User: The target is the 4Fe-4S dicluster domain-containing protein from Candidatus Bathyarchaeota archaeon.

Target sequence: MRITVDLNKCIGCGACELACSQKNDGAFRISKARIRVDKGPETILRDKKFAVYVCHQCENAPCILSCPQGALFKDSTTGIVKVDEDKCIGCSLCVQACPYNAIWIDALKGKAFKCQICDQVQPPCVNICPRNALSIGGGE

Starting minibinder: GKIIVEKDDKSTTIRAIDKDDDGDEPKVELKIYKNEDGKYSYRLEIYNYKKSKNEKQYELLQLVIEKLKEILNQ

Co-folded model of the target and the binder:
Amino acid sequence: MRITVDLNKCIGCGACELACSQKNDGAFRISKARIRVDKGPETILRDKKFAVYVCHQCENAPCILSCPQGALFKDSTTGIVKVDEDKCIGCSLCVQACPYNAIWIDALKGKAFKCQICDQVQPPCVNICPRNALSIGGGE
Amino acid sequence: GKIIVEKDDKSTTIRAIDKDDDGDEPKVELKIYKNEDGKYSYRLEIYNYKKSKNEKQYELLQLVIEKLKEILNQ
């Protein structure tokens, strides 16, 4: 279970970033978004395809395997990979381990954060997308 | 909220504002630019954000995006 992206539909508007940060942090701040859209001019020059970074909810999650504090774990009820901020020390090993570049360190808290699918409850990124490029789908 | 659409030679702006626009009220804008290569770029901007108005700001974002859907889908 993860947020699935159809890059052919994406127009790079960034509505998903704003909706995500609003729901999860109560603020419209792209730096707090748990989905990110790369809109750089050089990316546009190649093929007008945008890069979208969001957690893939990996079966054998490299972020869990890399964490020395056990702060990244798979929820026993939902199977969603989550961050326990109380255990997280901000070492960034999970950031380096993620093959999808979908984990970040909160600059103020010093803690890792990532998409947790809004616990499967109406992810605002899916709902806001004007092109329906995002959906909740099967993982692998 | 109220939707305003403005167009000039190079861009289209979709703006959502609260019904009582005193210049301090939340505002969301989406600017659609035609690039030199003929493709379009989209830029969302948030104005006058206040934490106490967070839900109102989100409603304005939704209005802008609904209008964008009309433009994109004809």
């Amino acid at each position: 279970m993860r947020i699935t992206v159809d890059l052919n539909k994406c127009i790079g508007c960034g509505a998903c970033e704003l909706a995500c940060s609003q729901k999860n942090d109560g603020a419209f701040r792209i730096s707090k978004a748990r989905i990110r859209v790369d809109k750089g001019p050089e990316t546009i020059l190649r093929d007008k395809k945008f890069a979208v970074y969001v957690c893939h909810q990996c079966e054998n999650a490299p972020c869990i395997l890399s964490c020395p504090q056990g702060a990244l774990f798979k929820d026993s009820t939902t199977g969603i990979v989550k961050v326990d901020e109380d255990k997280c020390i901000g070492c960034s090993l999970c950031v380096q381990a993620c093959p999808y570049n979908a984990i970040w360190i909160d600059a103020l808290k010093g803690k890792a954060f990532k998409c947790q699918i809004c616990d499967q409850v109406q992810p605002p990124c899916v709902n806001i997308c004007p092109r329906n490029a995002l959906s909740i789908g099967g993982g692998e | 909220g109220k939707i305003i659409v403005e167009k000039d030679d190079k861009s289209t702006t979709i703006r959502a504002i609260d019904k009582d626009d005193d210049g301090d009220e939340p505002k969301v804008e989406l600017k659609i630019y035609k690039n030199e290569d003929g493709k379009y770029s989209y830029r969302l901007e948030i104005y006058n954000y206040k934490k106490s108005k967070n839900e109102k700001q989100y409603e304005l974002l939704q209005l802008v995006i609904e209008k964008l859907k009309e433009i994109l889908n004809q």

Model: All structures and outcomes here are computed predictions, untested by experiment.

User: Suppose someone swaps N54D, I65F and K69E into the binder. Is that an upgrade?

Model: No, a large predicted downgrade. On the binder's helix, Asn54 originally meets target Gln22 and Gly26, Ile65 sits against target Ala15, Ile128 and Pro130, and Lys69 touches that proline too. The mutant has no reliable placement, leaving the cause open.

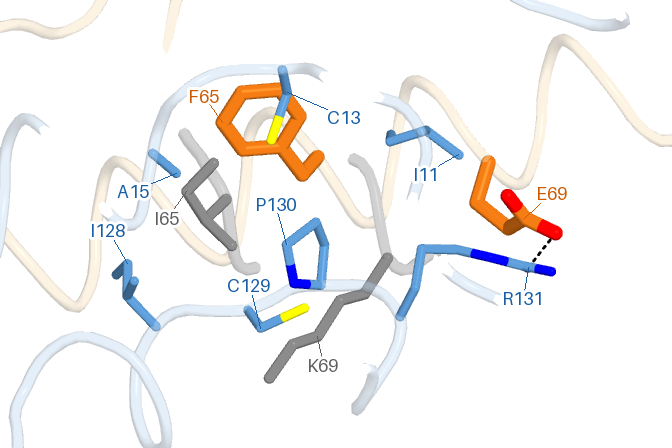
I65F and K69E near target Ala15, Ile128 and Pro130, with old side chains gray, new ones orange and target residues blue. Each close-up shows one of several predicted models, with close polar atoms joined by dashes; only those that persist from model to model count as bonds in the text.

User: I need a binder at least as good as the current lead. Does K39R, L44I, L61A clear that bar?

Model: No, it is predicted to fall far short. Arg39 loses target Lys48, while the binder's Ile44 gains a backbone hydrogen bond with target Cys13. Shortening helix residue Leu61 removes most of its packing against target Phe28 and Ile128, a plausible but unisolated cause.

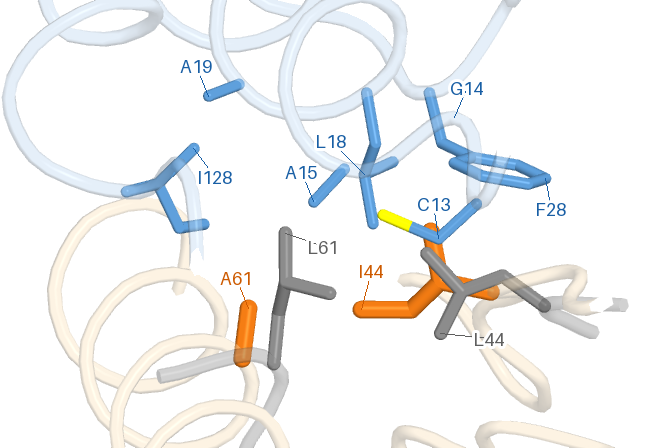
L44I and L61A near target Cys13, Leu18, Phe28 and Ile128.

User: What's the likely effect of I65F alone?

Model: Likely a large loss in binding, with no dependable pose. The space Ile65 fills between target Ala15, Ile128 and Pro130 probably cannot take an aromatic ring.

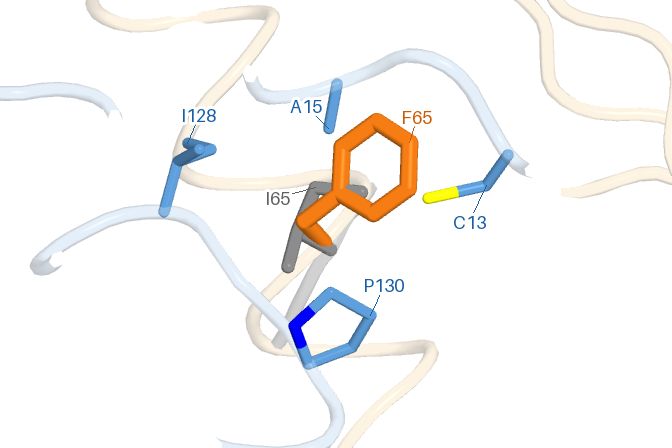
I65F beside target Ala15, Ile128 and Pro130.

User: Describe the binding consequence of Y42R, L44H and Y49H.

Model: Steep predicted decline. The binder shifts: Arg42 leaves target Ile11 and Cys13, His44 trades packing against target Ala15 and Leu18 for a hydrogen bond to that cysteine's backbone, and His49 loses the tyrosine's contacts. Polar residues may suit this largely nonpolar surface poorly.

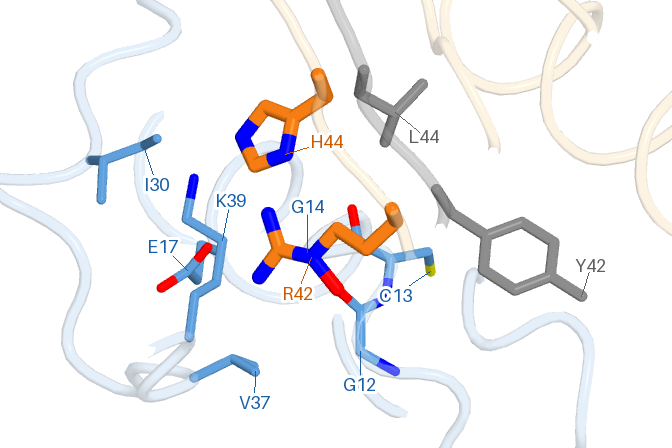
Y42R and L44H near target Cys13, Gly14 and Lys39.

User: What would you anticipate from Y49I, L68A and K69R?

Model: A decline in predicted binding. Loop residue Tyr49 hydrogen-bonds to the target's Gly26 backbone and covers its Ala27 and Phe28, whereas isoleucine only grazes Phe28. Ala68 loses target Pro130. Arg69 adds hydrogen bonds to the target backbone at Asn127 and Cys129, apparently without compensating.

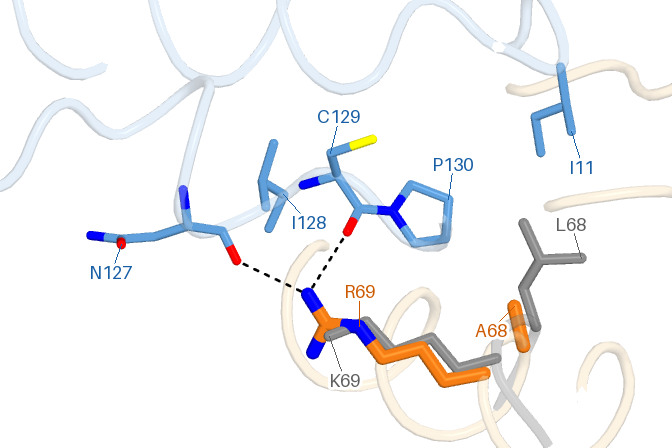
K69R and L68A near target Asn127, Cys129 and Pro130.

User: Do Y49H, N54I and L61D give better affinity than the current lead has?

Model: No, far poorer predicted affinity, and no trustworthy placement. Putting a charge where Leu61 meets target Phe28 and Ile128 is probably costly, though the other changes also replace interface residues.

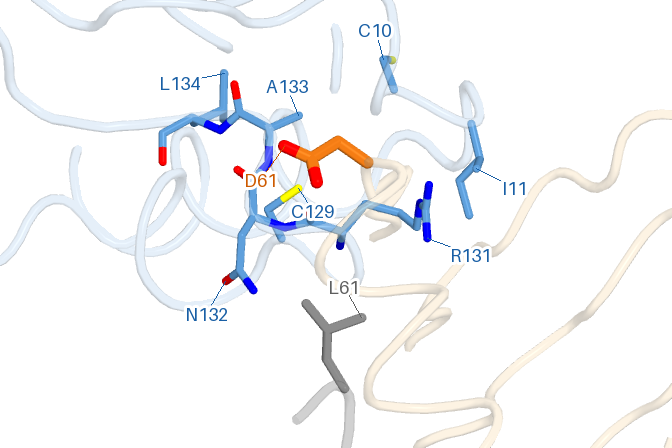
L61D overlaid on the earlier pose, with target Ile11, Cys129 and Arg131 drawn.

User: Would swapping in N35D, N54V and Q57R be an upgrade?

Model: No, a major predicted downgrade. In the current lead, Asn35 has no stable target contact, Asn54 meets target Gln22 and Gly26, and Gln57 lies against target Phe28. The latter two changes are likelier suspects, but the mutant's pose is too uncertain to tell.

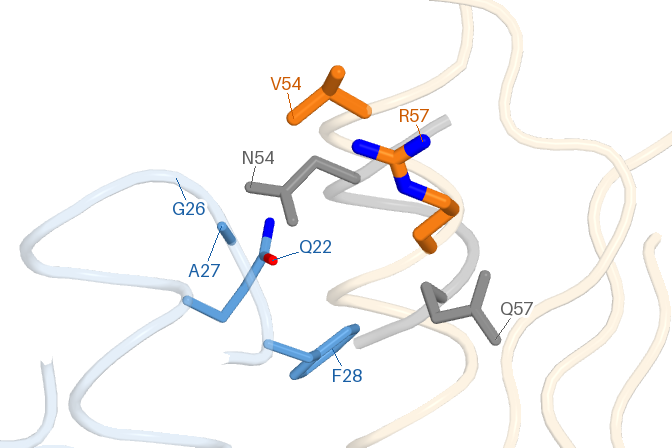
N54V and Q57R near target Gln22, Gly26 and Phe28.

User: Does a mutant with Y42F, Y49F and Q62K at least match the current lead?

Model: No, its predicted binding falls well short. Both rings keep their packing, and Lys62 touches target Ile128 as the glutamine does. Phe49 lacks the hydroxyl for bonding to target Gly26, but the contacts hardly explain so large a drop.

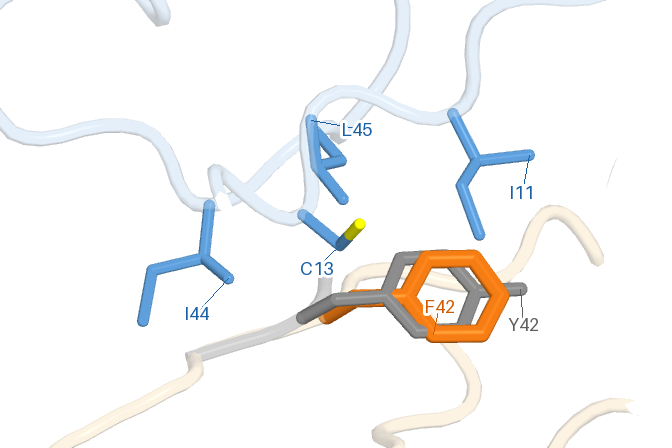
Y42F beside target Ile11 and Cys13.

User: What's the likely effect of K39R, Y42E and L61K?

Model: Likely a heavy loss in binding, with no settled pose. Tyr42 normally covers target Ile11 and Cys13, and Leu61 covers target Phe28 and Ile128. Both become charged, which presumably disfavors burial there.

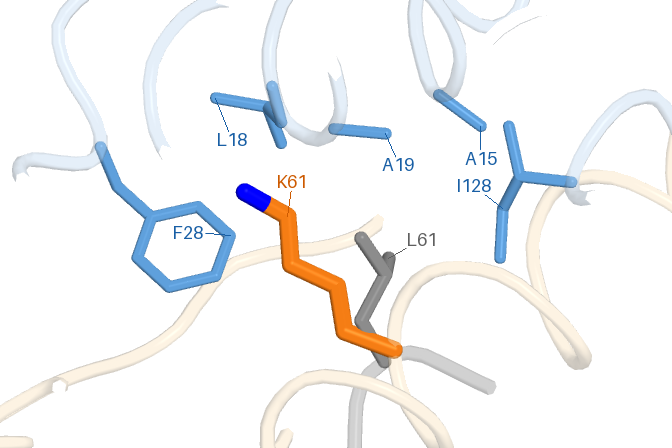
L61K overlaid on the earlier pose, near target Leu18, Phe28 and Ile128.

User: Briefly, what is the binding consequence of I46L, Q57I and I65E?

Model: Sharp predicted decline. The binder's original Ile46 and Gln57 both touch target Phe28, and the mutant cannot be placed reliably. Glutamate seems ill suited to the nonpolar site around Ile65, although its share of the loss is unknown.

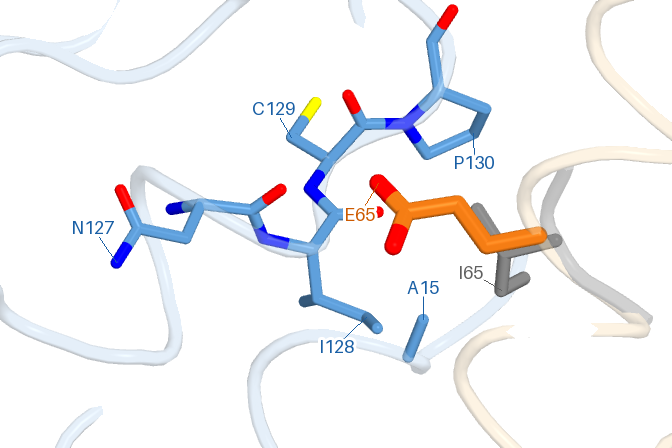
I65E overlaid on the earlier pose, near target Ala15, Ile128 and Pro130.

User: What outcome would you anticipate from L72W?

Model: Essentially no change in predicted binding. Near the helix's end, Leu72 touches target Arg131, and tryptophan also reaches target Ile11 and Pro130. The hydrogen bond to target Gly26 passes from binder Tyr49 to Asn54. The wider contact brings no evident benefit, so the starting design remains the current lead.

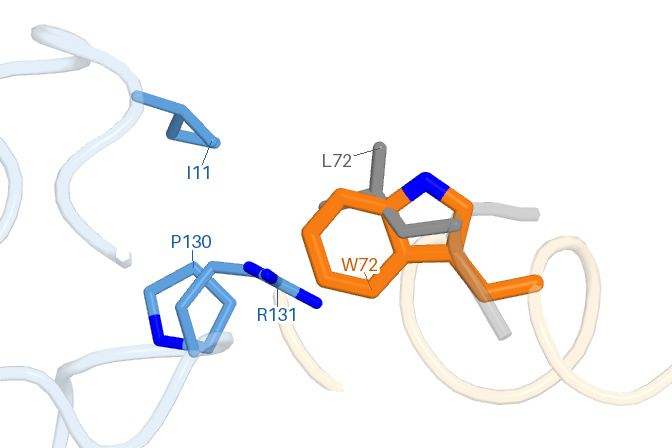
L72W beside target Ile11, Pro130 and Arg131.

User: Do D37N, N54Q and L61I give better affinity than the current lead has?

Model: No, much poorer computed affinity. Neutralizing loop residue Asp37 removes the charge behind its salt bridge with target Lys48, while the other changes reshape helix contacts. Without a credible pose, none can be singled out.

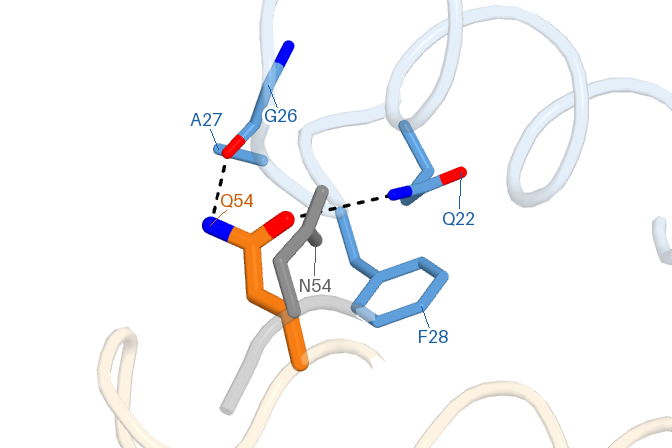
N54Q near target Gln22, Gly26 and Phe28.

User: Suppose someone swaps in S41R, Y58W and K69R. Is that an upgrade?

Model: Yes, a predicted upgrade, and this mutant becomes the current lead. On the helix, Trp58 keeps the tyrosine's contacts with target Ala19, Gln22 and Phe28 and adds Ile128. Arg69 retains target Pro130 and hydrogen-bonds to the target backbone at Asn127 and Ile128. Strand residue Arg41 newly brushes target Glu42, Leu45 and Arg46, while binder Ile46 loses target Phe28. The larger ring and new hydrogen bonds may both help, but neither is isolated.

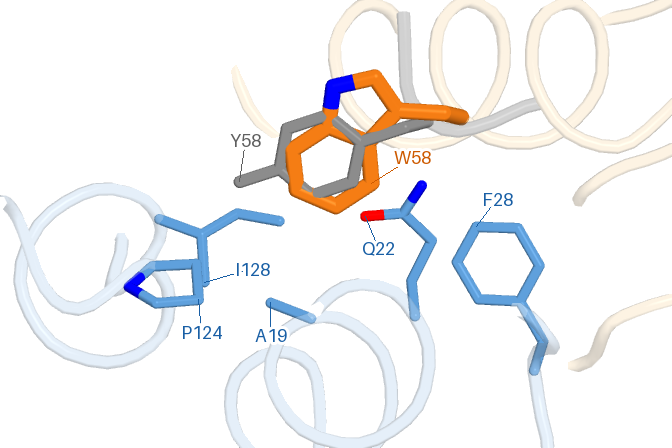
Y58W among target Ala19, Gln22, Phe28 and Ile128.

User: Does K39L, W58E, L68V clear the bar set by that lead?

Model: No, it is predicted to fall short. Glu58 only skims target Gln22 and Phe28, giving up the tryptophan's broad packing. That seems the likeliest cause, since Val68 still meets target Pro130 and Leu39 loses only a faint contact with target Arg46.

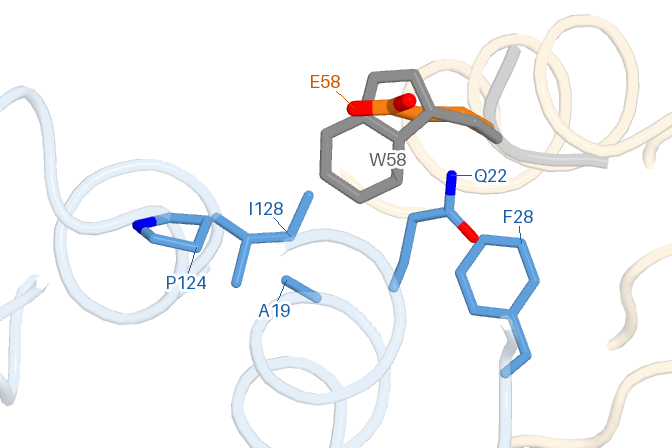
W58E near target Ala19, Gln22, Phe28 and Ile128.

User: What's the likely effect of L44I alone?

Model: Likely a gain in binding, and the change joins the current lead. This strand position keeps target Ala15 and Leu18 and adds Cys13, while binder Ile46 regains target Phe28. Isoleucine's branching near the backbone favors strands and may improve the fit. The earlier loss with L44I therefore probably reflects K39R or L61A, though the background differs.

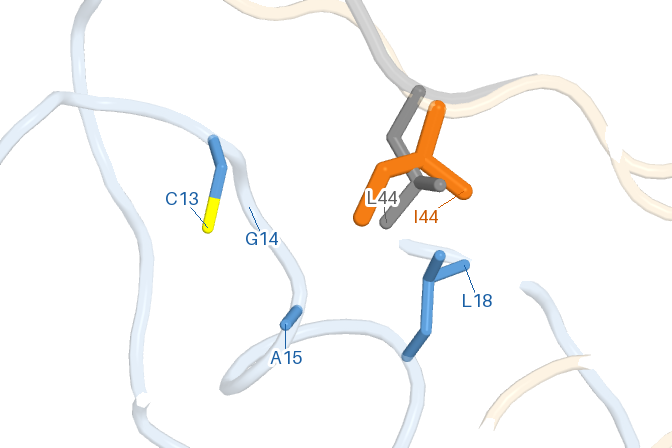
L44I beside target Cys13, Ala15 and Leu18.

User: Sum up the binding consequence of Y33E, I44P and Q57M.

Model: Large predicted decline. Glu33 loses the tyrosine's hydrogen bond and packing with target Glu42, and their like charges may repel. Pro44 loses target Ala15 and, lacking a backbone NH, may disturb the strand. Met57 keeps the contact with target Phe28.

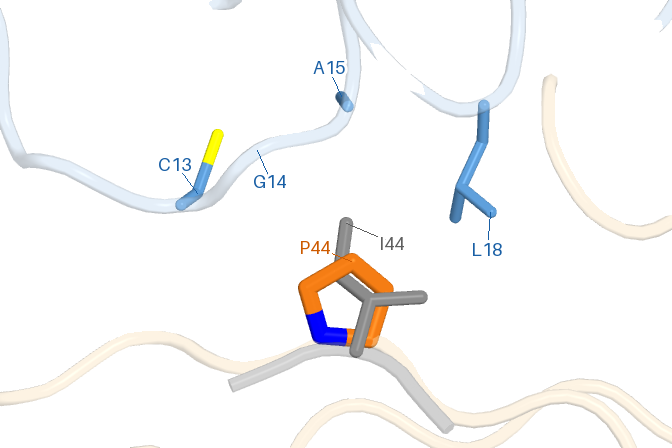
I44P beside target Cys13, Ala15 and Leu18.

User: What would you anticipate from R43N, W58D and L68F?

Model: A severe decline in predicted binding, with the placement unresolved. In the current lead, Arg43 has no lasting target contact and Leu68 rests against target Pro130. Replacing the broadly packed Trp58 with a small acid is a plausible cause, though Phe68 may contribute.

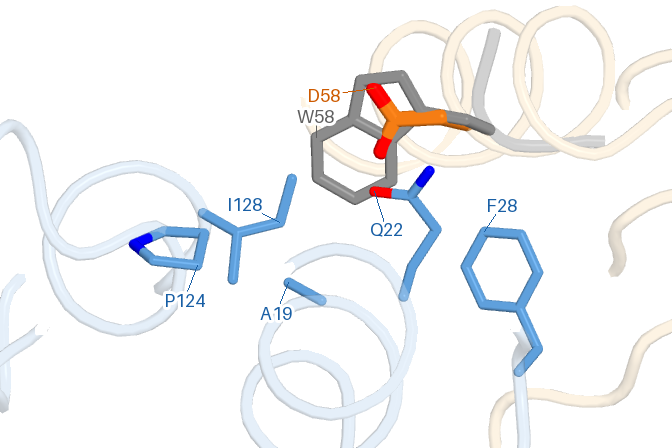
W58D near target Ala19, Gln22, Phe28 and Ile128.

User: Which design is best overall, and what does this target want?

Model: The best carries S41R, L44I, Y58W and K69R: GKIIVEKDDKSTTIRAIDKDDDGDEPKVELKIYKNEDGKYRYRIEIYNYKKSKNEKQWELLQLVIEKLREILNQ

Its predicted binding is far better than the starting design's, and its interface is confidently modelled.

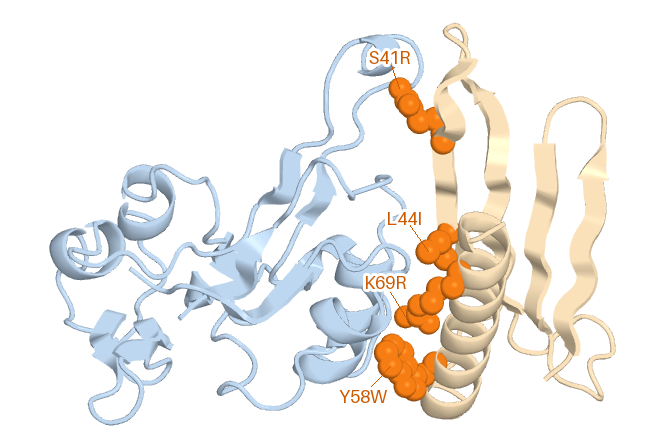
The final complex, with the target pale blue, the binder pale orange and the changed side chains as orange spheres.

The predictions favor closely fitted nonpolar packing. On the binder's strand, Tyr42, Ile44 and Ile46 cover target Ile11, Cys13, Ala15, Leu18 and Phe28, with isoleucine preferred over leucine at 44. On its helix, a large aromatic at 58 and aliphatic Leu61, Ile65 and Leu68 cover target Phe28, Ile128 and Pro130. Position 72 accepts leucine or tryptophan.

Around that core, the favored design makes hydrogen bonds from Tyr33 to target Glu42, Tyr49 to target Gly26, Asn54 to target Gln22 and Gly26, and Arg69 to the target backbone at Asn127 and Ile128.

The clearest thing to avoid is phenylalanine at 65. Less directly, the combined changes argue against charges at binder positions 42, 58, 61 and 65, alanine at 61, proline or histidine at 44, and replacing Tyr49 or Asn54.